Mutating a minibinder against an allene oxide cyclase barrel-like protein

The target is an allene oxide cyclase barrel-like domain-containing protein from Actinomycetes.

Target sequence: MAEDKVMKFVAKPINREVFKNGSSETNIGDRSLFTHALFRDGEEVGFDGGACTVVRIEDDGRYYILCNVSMMLPEGTIAFQTFVEEVFPPPPFYAAITGGTGEYRGISGEMHIDPASPDTHYYTLYLD

Starting binder sequence: EKRWKIIFERPLKTSEGKFFVQVLENKEAFRLIVVDEDGNRTEKDVSKEKAEELMELMREYGKRGVYSEETDKILEFIKELLK

Predicted complex (target, then binder):
């Protein structure tokens, strides 16, 4: 059996801003743009950037976001996507690893994202 | 219950240290959250006008990871909002 591969990063938010697509509190098409600094074993190794878009709003005001993010690392890039209800404080969630470049060509698997505190999030990649 | 959404967040480097600043909104209010280097969290509901003013100051003068006299002035504005 092949050995499981695990990669871990600490992500520290650099910025986030919401752009409204309408005059309501929450609108279909609202976008959140954001970046994080990425740390591996305590050393800053890169950053990521991403966007979430509100694609569904329930009658009671709950809403769902589709998010795409790419990590820029010395060895290449890793992309992931998730679809979740947006909640504050955010719970941990999973994302699908959608691909990579450079040394990450052919990467696949899923990742766990734990937004444990406002300024520190934990990424764990579970690779196939 | 009230459904909070993060609409803005950035670090702020000042002469007193580094802070992480978040602005949240819901239907009725805006909330300012500030986390210091030690992880101490302070939060307070603020007016829409004050939240917008803070975000604009941060956009104009609050470069990530860069100290300036303007970032100290932003911190003083934050301190007034948290009173």
């Amino acid at each position: 059996m092949a050995e499981d591969k695990v990669m871990k990063f600490v992500a520290k938010p650099i910025n986030r801003e919401v752009f409204k697509n309408g005059s309501s509190e929450t609108n279909i098409g609202d976008r959140s743009l954001f970046t994080h600094a990425l740390f591996r074993d305590g050393e800053e190794v890169g950053f990521d950037g991403g966007a979430c878009t509100v694609v569904r709003i329930e009658d009671d005001g709950r809403y769902y976001i589709l998010c795409n993010v790419s990590m820029m690392l010395p060895e290449g890039t890793i992309a992931f996507q998730t679809f979740v209800e947006e909640v504050f404080p955010p719970p941990p969630f999973y994302a699908a690893i959608t691909g990579g470049t450079g040394e990450y060509r052919g990467i696949s698997g899923e990742m766990h994202i734990d937004p444990a505190s406002p300024d520190t999030h934990y990424y764990t990649l579970y690779l196939d | 219950e009230k459904r909070w959404k993060i609409i803005f967040e950035r670090p702020l480097k000042t002469s007193e240290g580094k802070f992480f600043v978040q602005v949240l909104e819901n239907k009725e209010a805006f909330r300012l959250i500030v986390v210091d280097e030690d992880g101490n969290r302070t939060e307070k509901d603020v007016s829409k006008e004050k939240a917008e003013e803070l975000m604009e100051l941060m956009r104009e003068y609050g470069k990530r990871g860069v100290y300036s006299e303007e970032t100290d002035k932003i911190l003083e504005f934050i301190k007034e909002l948290l009173k």

The structures and outcomes are all computed rather than measured, with each effect judged by comparing modelled interfaces.

1. What happens on changing the binder's phenylalanine 8 to glutamine? Phe8, in the first strand, rests against the target's Glu17. The predicted effect is positive, and the mutant becomes the running best. Gln8 still lies against Glu17 and adds a hydrogen bond to it. An amide probably suits this charged neighbour better than an aromatic ring does.

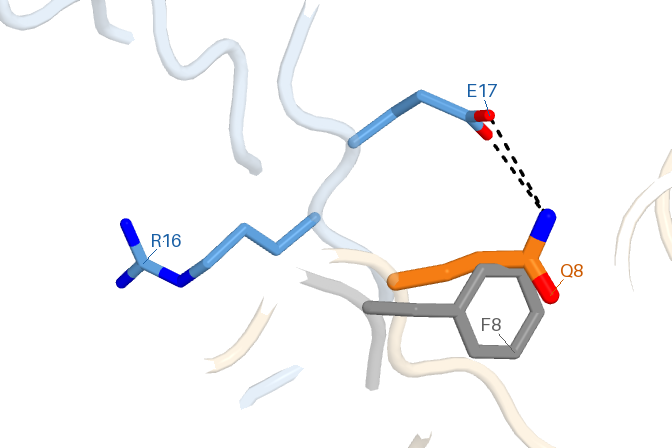
Phenylalanine 8 to glutamine near the target's Arg16 and Glu17, with the old side chain gray, the new one orange and target residues blue. These views use one predicted model apiece and draw its polar contacts as dashes; only those that persist from model to model count as bonds in the text.

2. What does the mutation of glutamate 25 to alanine do? The binder's Glu25, in the second strand, forms a salt bridge with the target's Lys20. The mutant is expected to be a weaker binder and is set aside. Ala25 keeps no lasting contact with the target, so the lost charge pair is the likely cost.

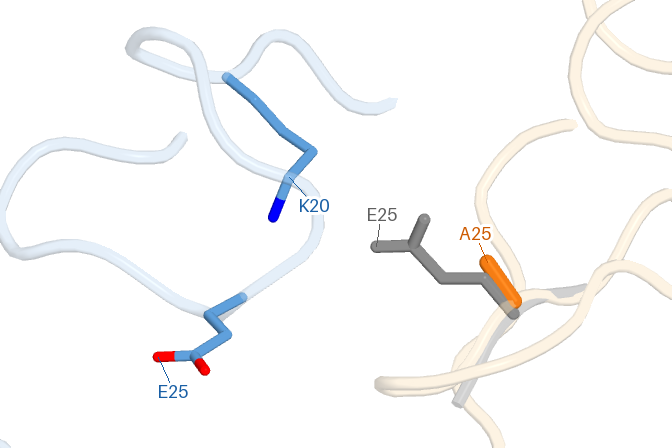
Glutamate 25 to alanine, with the target's Lys20 and Glu25.

3. How does the binder respond to changing arginine 59 to asparagine? Arg59 extends from the first helix to make a salt bridge with the target's Glu17. The predicted effect is strongly negative, and arginine stays. The mutant cannot be placed on the target with confidence, so its contacts are unknown. A short, neutral side chain presumably cannot replace the salt bridge.

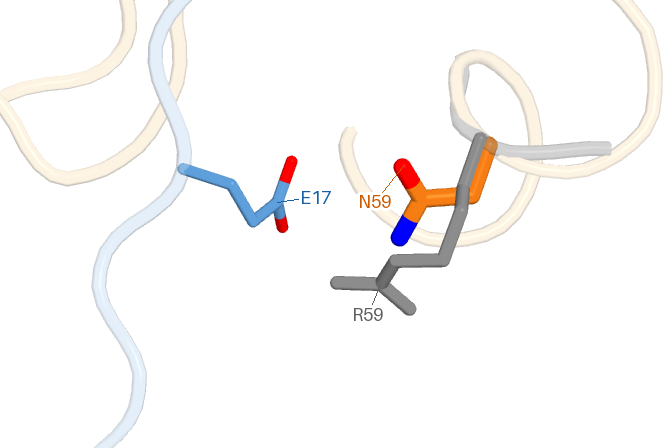
Arginine 59 to asparagine, with the target's Glu17.

4. And what of arginine 59 to leucine? This round starts from the same salt bridge to the target's Glu17. The mutation is expected to reduce affinity and is not kept. Leu59 does lie against Glu17, but a hydrocarbon offers a carboxylate neither charge nor hydrogen bonds, which probably accounts for the loss.

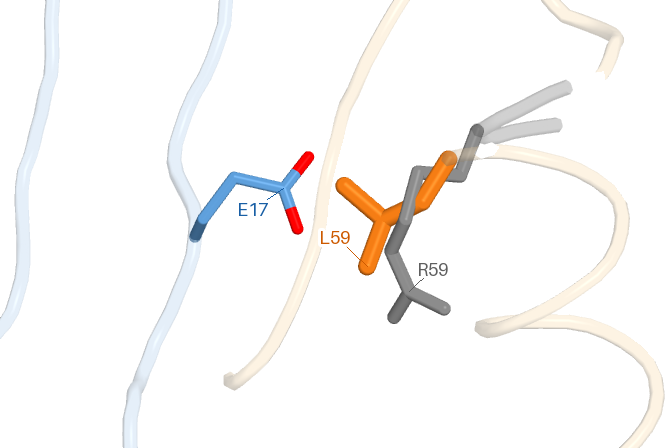
Arginine 59 to leucine, beside the target's Glu17.

5. What follows from changing arginine 59 to lysine? Here the partner of the target's Glu17 is exchanged for another positive residue. The predicted effect is negative, leaving the running best unchanged. Lys59 only grazes Glu17. Charge alone seems insufficient, and the pairing may need arginine's longer reach and broad guanidinium group.

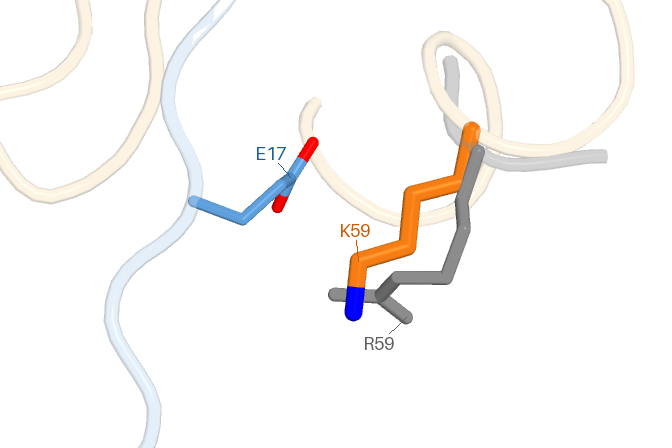
Arginine 59 to lysine, shown with the target's Glu17.

6. What about lysine 5 to arginine? In the running best, Lys5 of the first strand hydrogen-bonds to the target's Thr26 and Glu25 backbone, touches Phe88, and sits near the like charge of Lys20. The mutation is expected to enhance affinity and is carried forward. Arg5 keeps the backbone bond and remains near Lys20. It gives up Thr26 and Phe88, but forms a salt bridge with the target's Asp30 and lies against Val18 and Tyr63. The guanidinium probably serves this mix of acidic and nonpolar neighbours better.

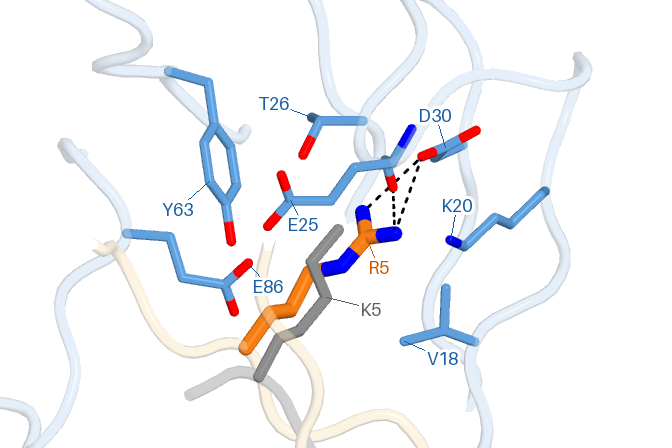
Lysine 5 to arginine, among the target's Val18, Lys20, Glu25, Thr26, Asp30, Tyr63 and Glu86.

7. How does the mutation of asparagine 26 to glutamine fare? Asn26, in the binder's second strand, only brushes the target's Glu25. A weaker binder is expected, so asparagine is retained. Gln26 makes equally little contact, while the binder's Ile33 loses touch with the target's Phe88. The contacts at position 26 do not explain the result, which may be indirect.

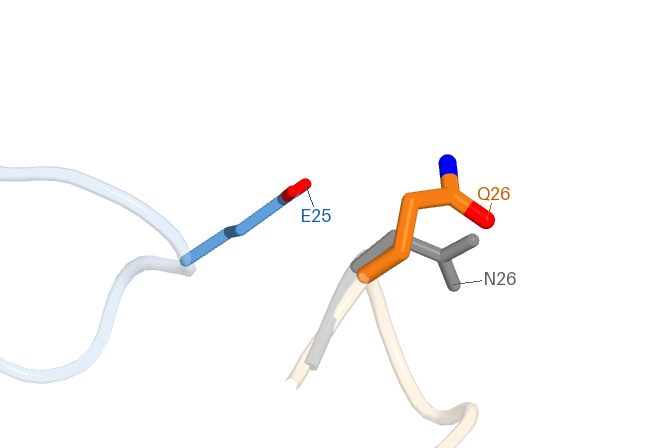
Asparagine 26 to glutamine, with the target's Glu25.

8. What comes of changing lysine 18 to glutamate? Lys18, in the second strand, has no persistent contact with the target. The predicted effect is strongly positive, and this design becomes the running best. Glu18 makes no steady contact either. Elsewhere, the binder's Ile6 settles against the target's Arg16 and Gln8 against Glu17, while other contacts fade, including Arg10's hydrogen bond to the target's Asn15. These shifts do not readily explain so large a gain.

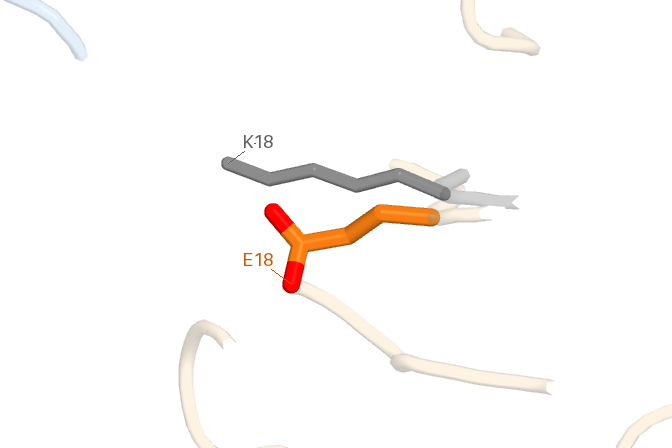
Lysine 18 to glutamate, with no target residue near enough to be drawn.

9. What is the effect of changing arginine 5 to serine? Arg5 now lies against the target's Val18 and Asp30 and forms salt bridges with Asp30 and Glu86. The mutation is expected to reduce affinity and is dropped. Ser5 manages only a faint contact with the target's Tyr63. It seems to lack both the length and the charge needed to engage the acidic residues.

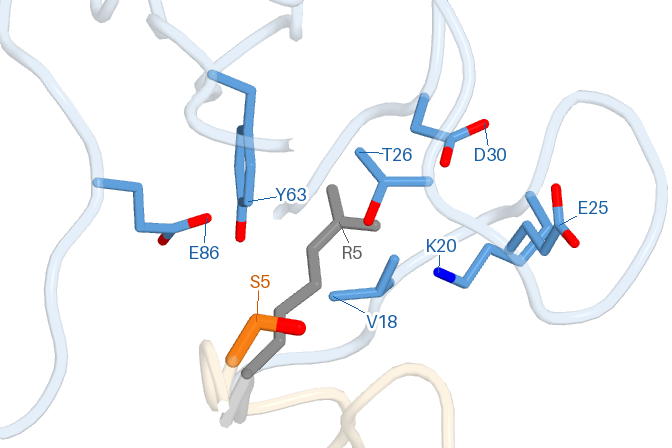
Arginine 5 to serine, among the target's Val18, Lys20, Glu25, Thr26, Asp30, Tyr63 and Glu86.

10. What happens with proline 11 to isoleucine? Pro11, in the first strand, is only in marginal contact with the target's Ile14. This mutant is expected to be a stronger binder and takes over as the running best. Ile11 sits against Ile14, and the neighbouring Arg10 gains a hydrogen bond to the backbone of the target's Arg16, although Arg5 loses Val18 and Glu86. A branched hydrophobic residue probably helps by covering Ile14 and fitting a strand better than proline.

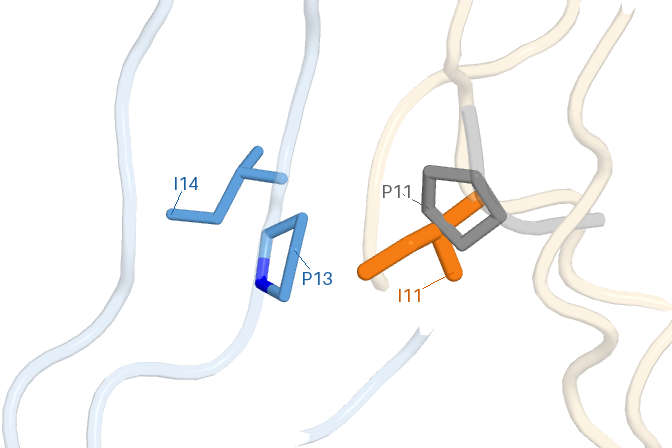
Proline 11 to isoleucine, with the target's Pro13 and Ile14.

11. What does reversing a charge, arginine 10 to glutamate, do? Arg10 lies along the target's Asn15, hydrogen-bonds to the Arg16 backbone and forms a salt bridge with Glu17. The mutation is expected to reduce affinity sharply and is discarded. Glu10 scarcely reaches the target's Ile14 and Asn15. The binder also loses Gln8's hydrogen bond to Glu17 and Arg64's salt bridge with Glu44. An acid facing Glu17 likely replaces attraction with repulsion and unsettles the surrounding contacts.

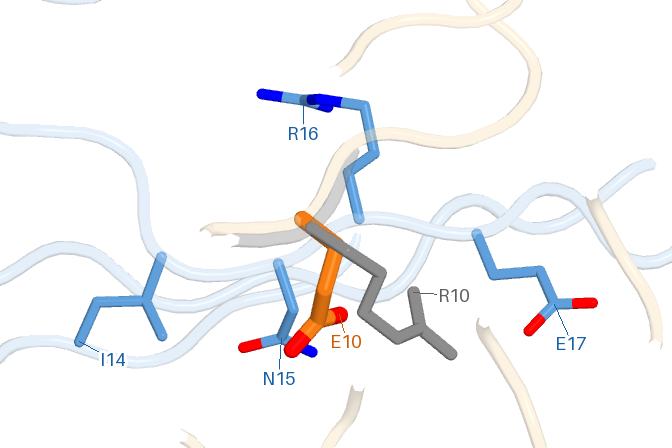
Arginine 10 to glutamate, with the target's Ile14, Asn15, Arg16 and Glu17.

12. How does the design take to changing arginine 64 to phenylalanine? From a binder loop, Arg64 leans on the target's Ile14 and makes a salt bridge with Glu44. The predicted effect is large and negative, so the running best stands. Phe64 contacts Ile14 and Asn15, but the salt bridge is gone and the binder's Arg10 comes away from Asn15. Nonpolar contact apparently cannot make up for these losses.

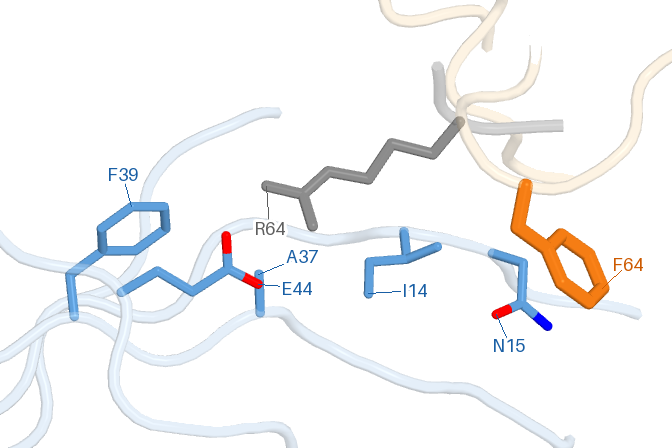
Arginine 64 to phenylalanine, near the target's Ile14, Asn15, Ala37, Phe39 and Glu44.

13. What about isoleucine 11 to valine? Ile11 rests on the target's Ile14, and this mutation shortens it by a carbon. The predicted effect is neutral, and isoleucine stays in the running best. Val11 holds the same contact, which suggests that either branched side chain is large enough here.

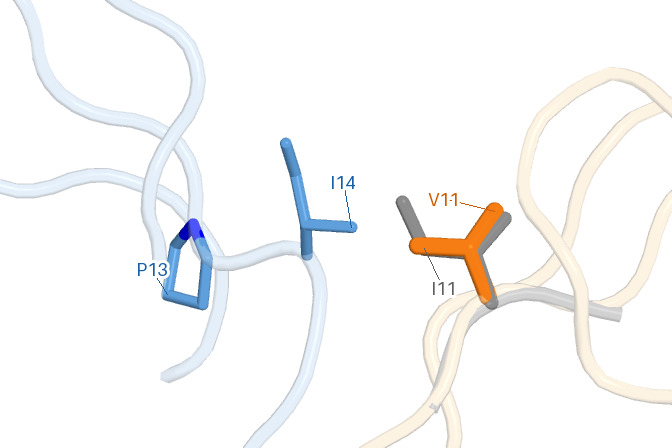
Isoleucine 11 to valine, with the target's Pro13 and Ile14.

14. What results from changing arginine 64 to methionine? The arginine that touches the target's Ile14 and pairs with Glu44 gives way to a flexible, neutral chain. A much weaker binder is expected, and the mutation is not adopted. Like phenylalanine, Met64 lies against Ile14 and Asn15, while the Glu44 salt bridge and Arg10's contact with Asn15 disappear. The same pattern from such different shapes points to the positive charge as the missing feature.

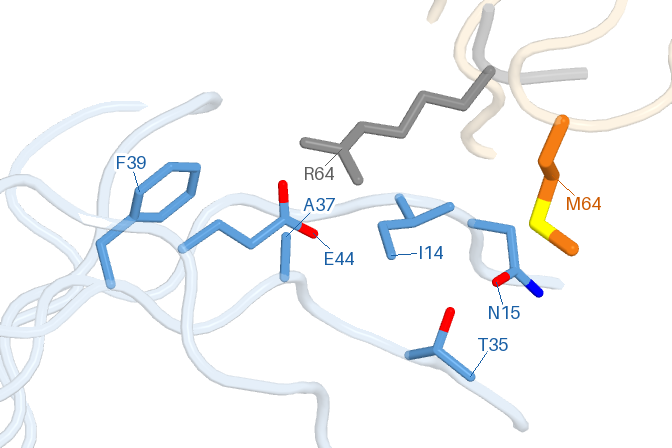
Arginine 64 to methionine, near the target's Ile14, Asn15, Thr35, Ala37, Phe39 and Glu44.

15. How does the mutation of arginine 59 to histidine turn out? At this stage Arg59 both lies against the target's Glu17 and forms a salt bridge with it. The mutation is expected to reduce affinity greatly, so arginine remains. His59 hardly meets Glu17. Being shorter and mostly uncharged at neutral pH, it probably cannot sustain the pairing, which asparagine, leucine and lysine do not reproduce either.

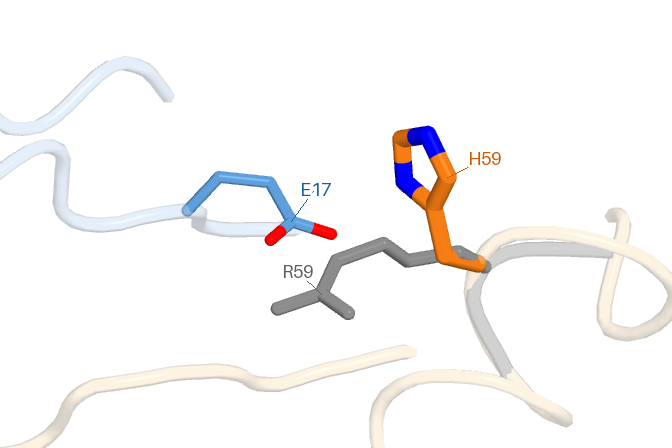
Arginine 59 to histidine, with the target's Glu17.

16. What does changing asparagine 26 to leucine bring? The binder's Asn26 still makes only glancing contact with the target's Glu25. The predicted effect is strongly negative, and the mutation is left behind. Leu26 has no stable target contact. The binder's Arg5 loses its bond to the target's Glu25 backbone and its packing against Asp30, and Ile6 leaves Phe88. Taken with the glutamine result, this hints that asparagine supports a local shape that positions other binder residues.

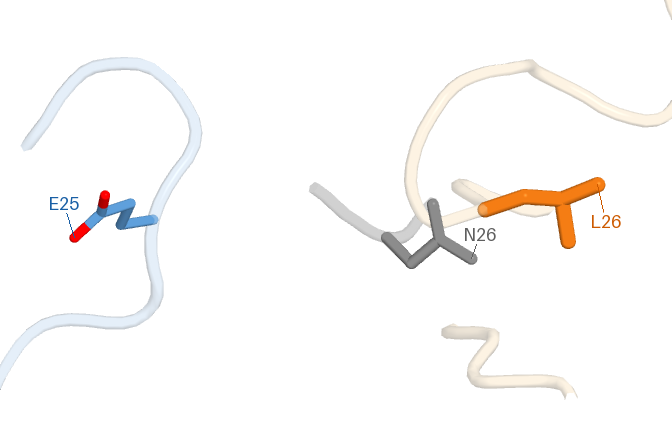
Asparagine 26 to leucine, with the target's Glu25.

17. What happens on changing glutamate 9 to aspartate? Glu9 pairs backbone to backbone with the target's Arg16, lies against it and forms a salt bridge with it. The mutation is expected to leave affinity about the same and is not carried forward. Asp9 preserves these interactions and also touches the target's Asn15. Either acid appears able to reach Arg16.

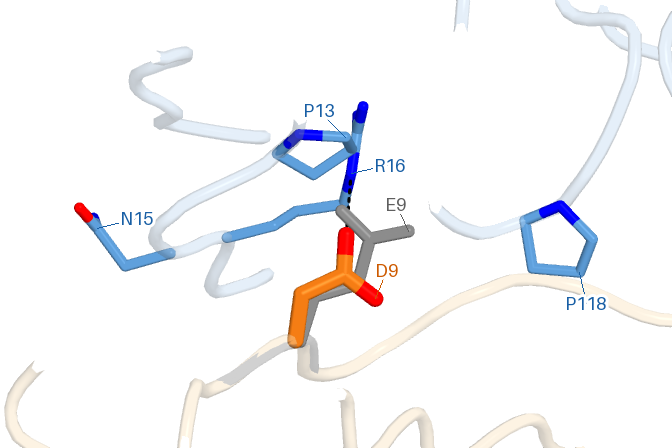
Glutamate 9 to aspartate, with the target's Pro13, Asn15, Arg16 and Pro118.

The best design overall comes from round 10 and combines phenylalanine 8 to glutamine, lysine 5 to arginine, lysine 18 to glutamate and proline 11 to isoleucine. Its interface is modelled with confidence, and it is expected to be a much stronger binder than the starting design.

Final binder sequence: EKRWRIIQERILKTSEGEFFVQVLENKEAFRLIVVDEDGNRTEKDVSKEKAEELMELMREYGKRGVYSEETDKILEFIKELLK

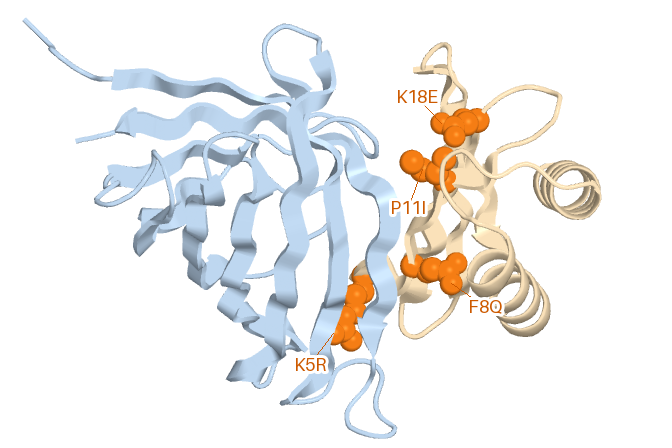
The whole final complex, with the target pale blue, the binder pale orange and the side chains that differ from the start as orange spheres.

The predictions favor a binder whose first strand runs alongside the target's residues 14 to 18, with backbone hydrogen bonds from Ile7 to the target's Val18 and from position 9 to its Arg16. Along that strand, they favor glutamine over phenylalanine at 8, an acid of either length at 9, and isoleucine or valine over proline at 11 to cover the target's Ile14. The binder's Trp4, Ile6 and Leu24 gather around the target's Phe88, and Phe20 meets Pro13, Pro118 and Asp119, though none of these binder positions is varied here.

Matched charges appear to carry much of the interface. The predictions favor arginine at binder positions 10 and 59 for the target's Glu17, at 64 for Glu44 and at 5 for Asp30, along with glutamate at 25 for the target's Lys20. They also prefer glutamate at binder position 18 and asparagine at 26, for reasons that direct contacts do not reveal. The changes to avoid, by these predictions, are an acid at position 10, a neutral side chain in place of the salt-bridging residues at 5, 25, 59 or 64, and even lysine in place of arginine at 5 or 59.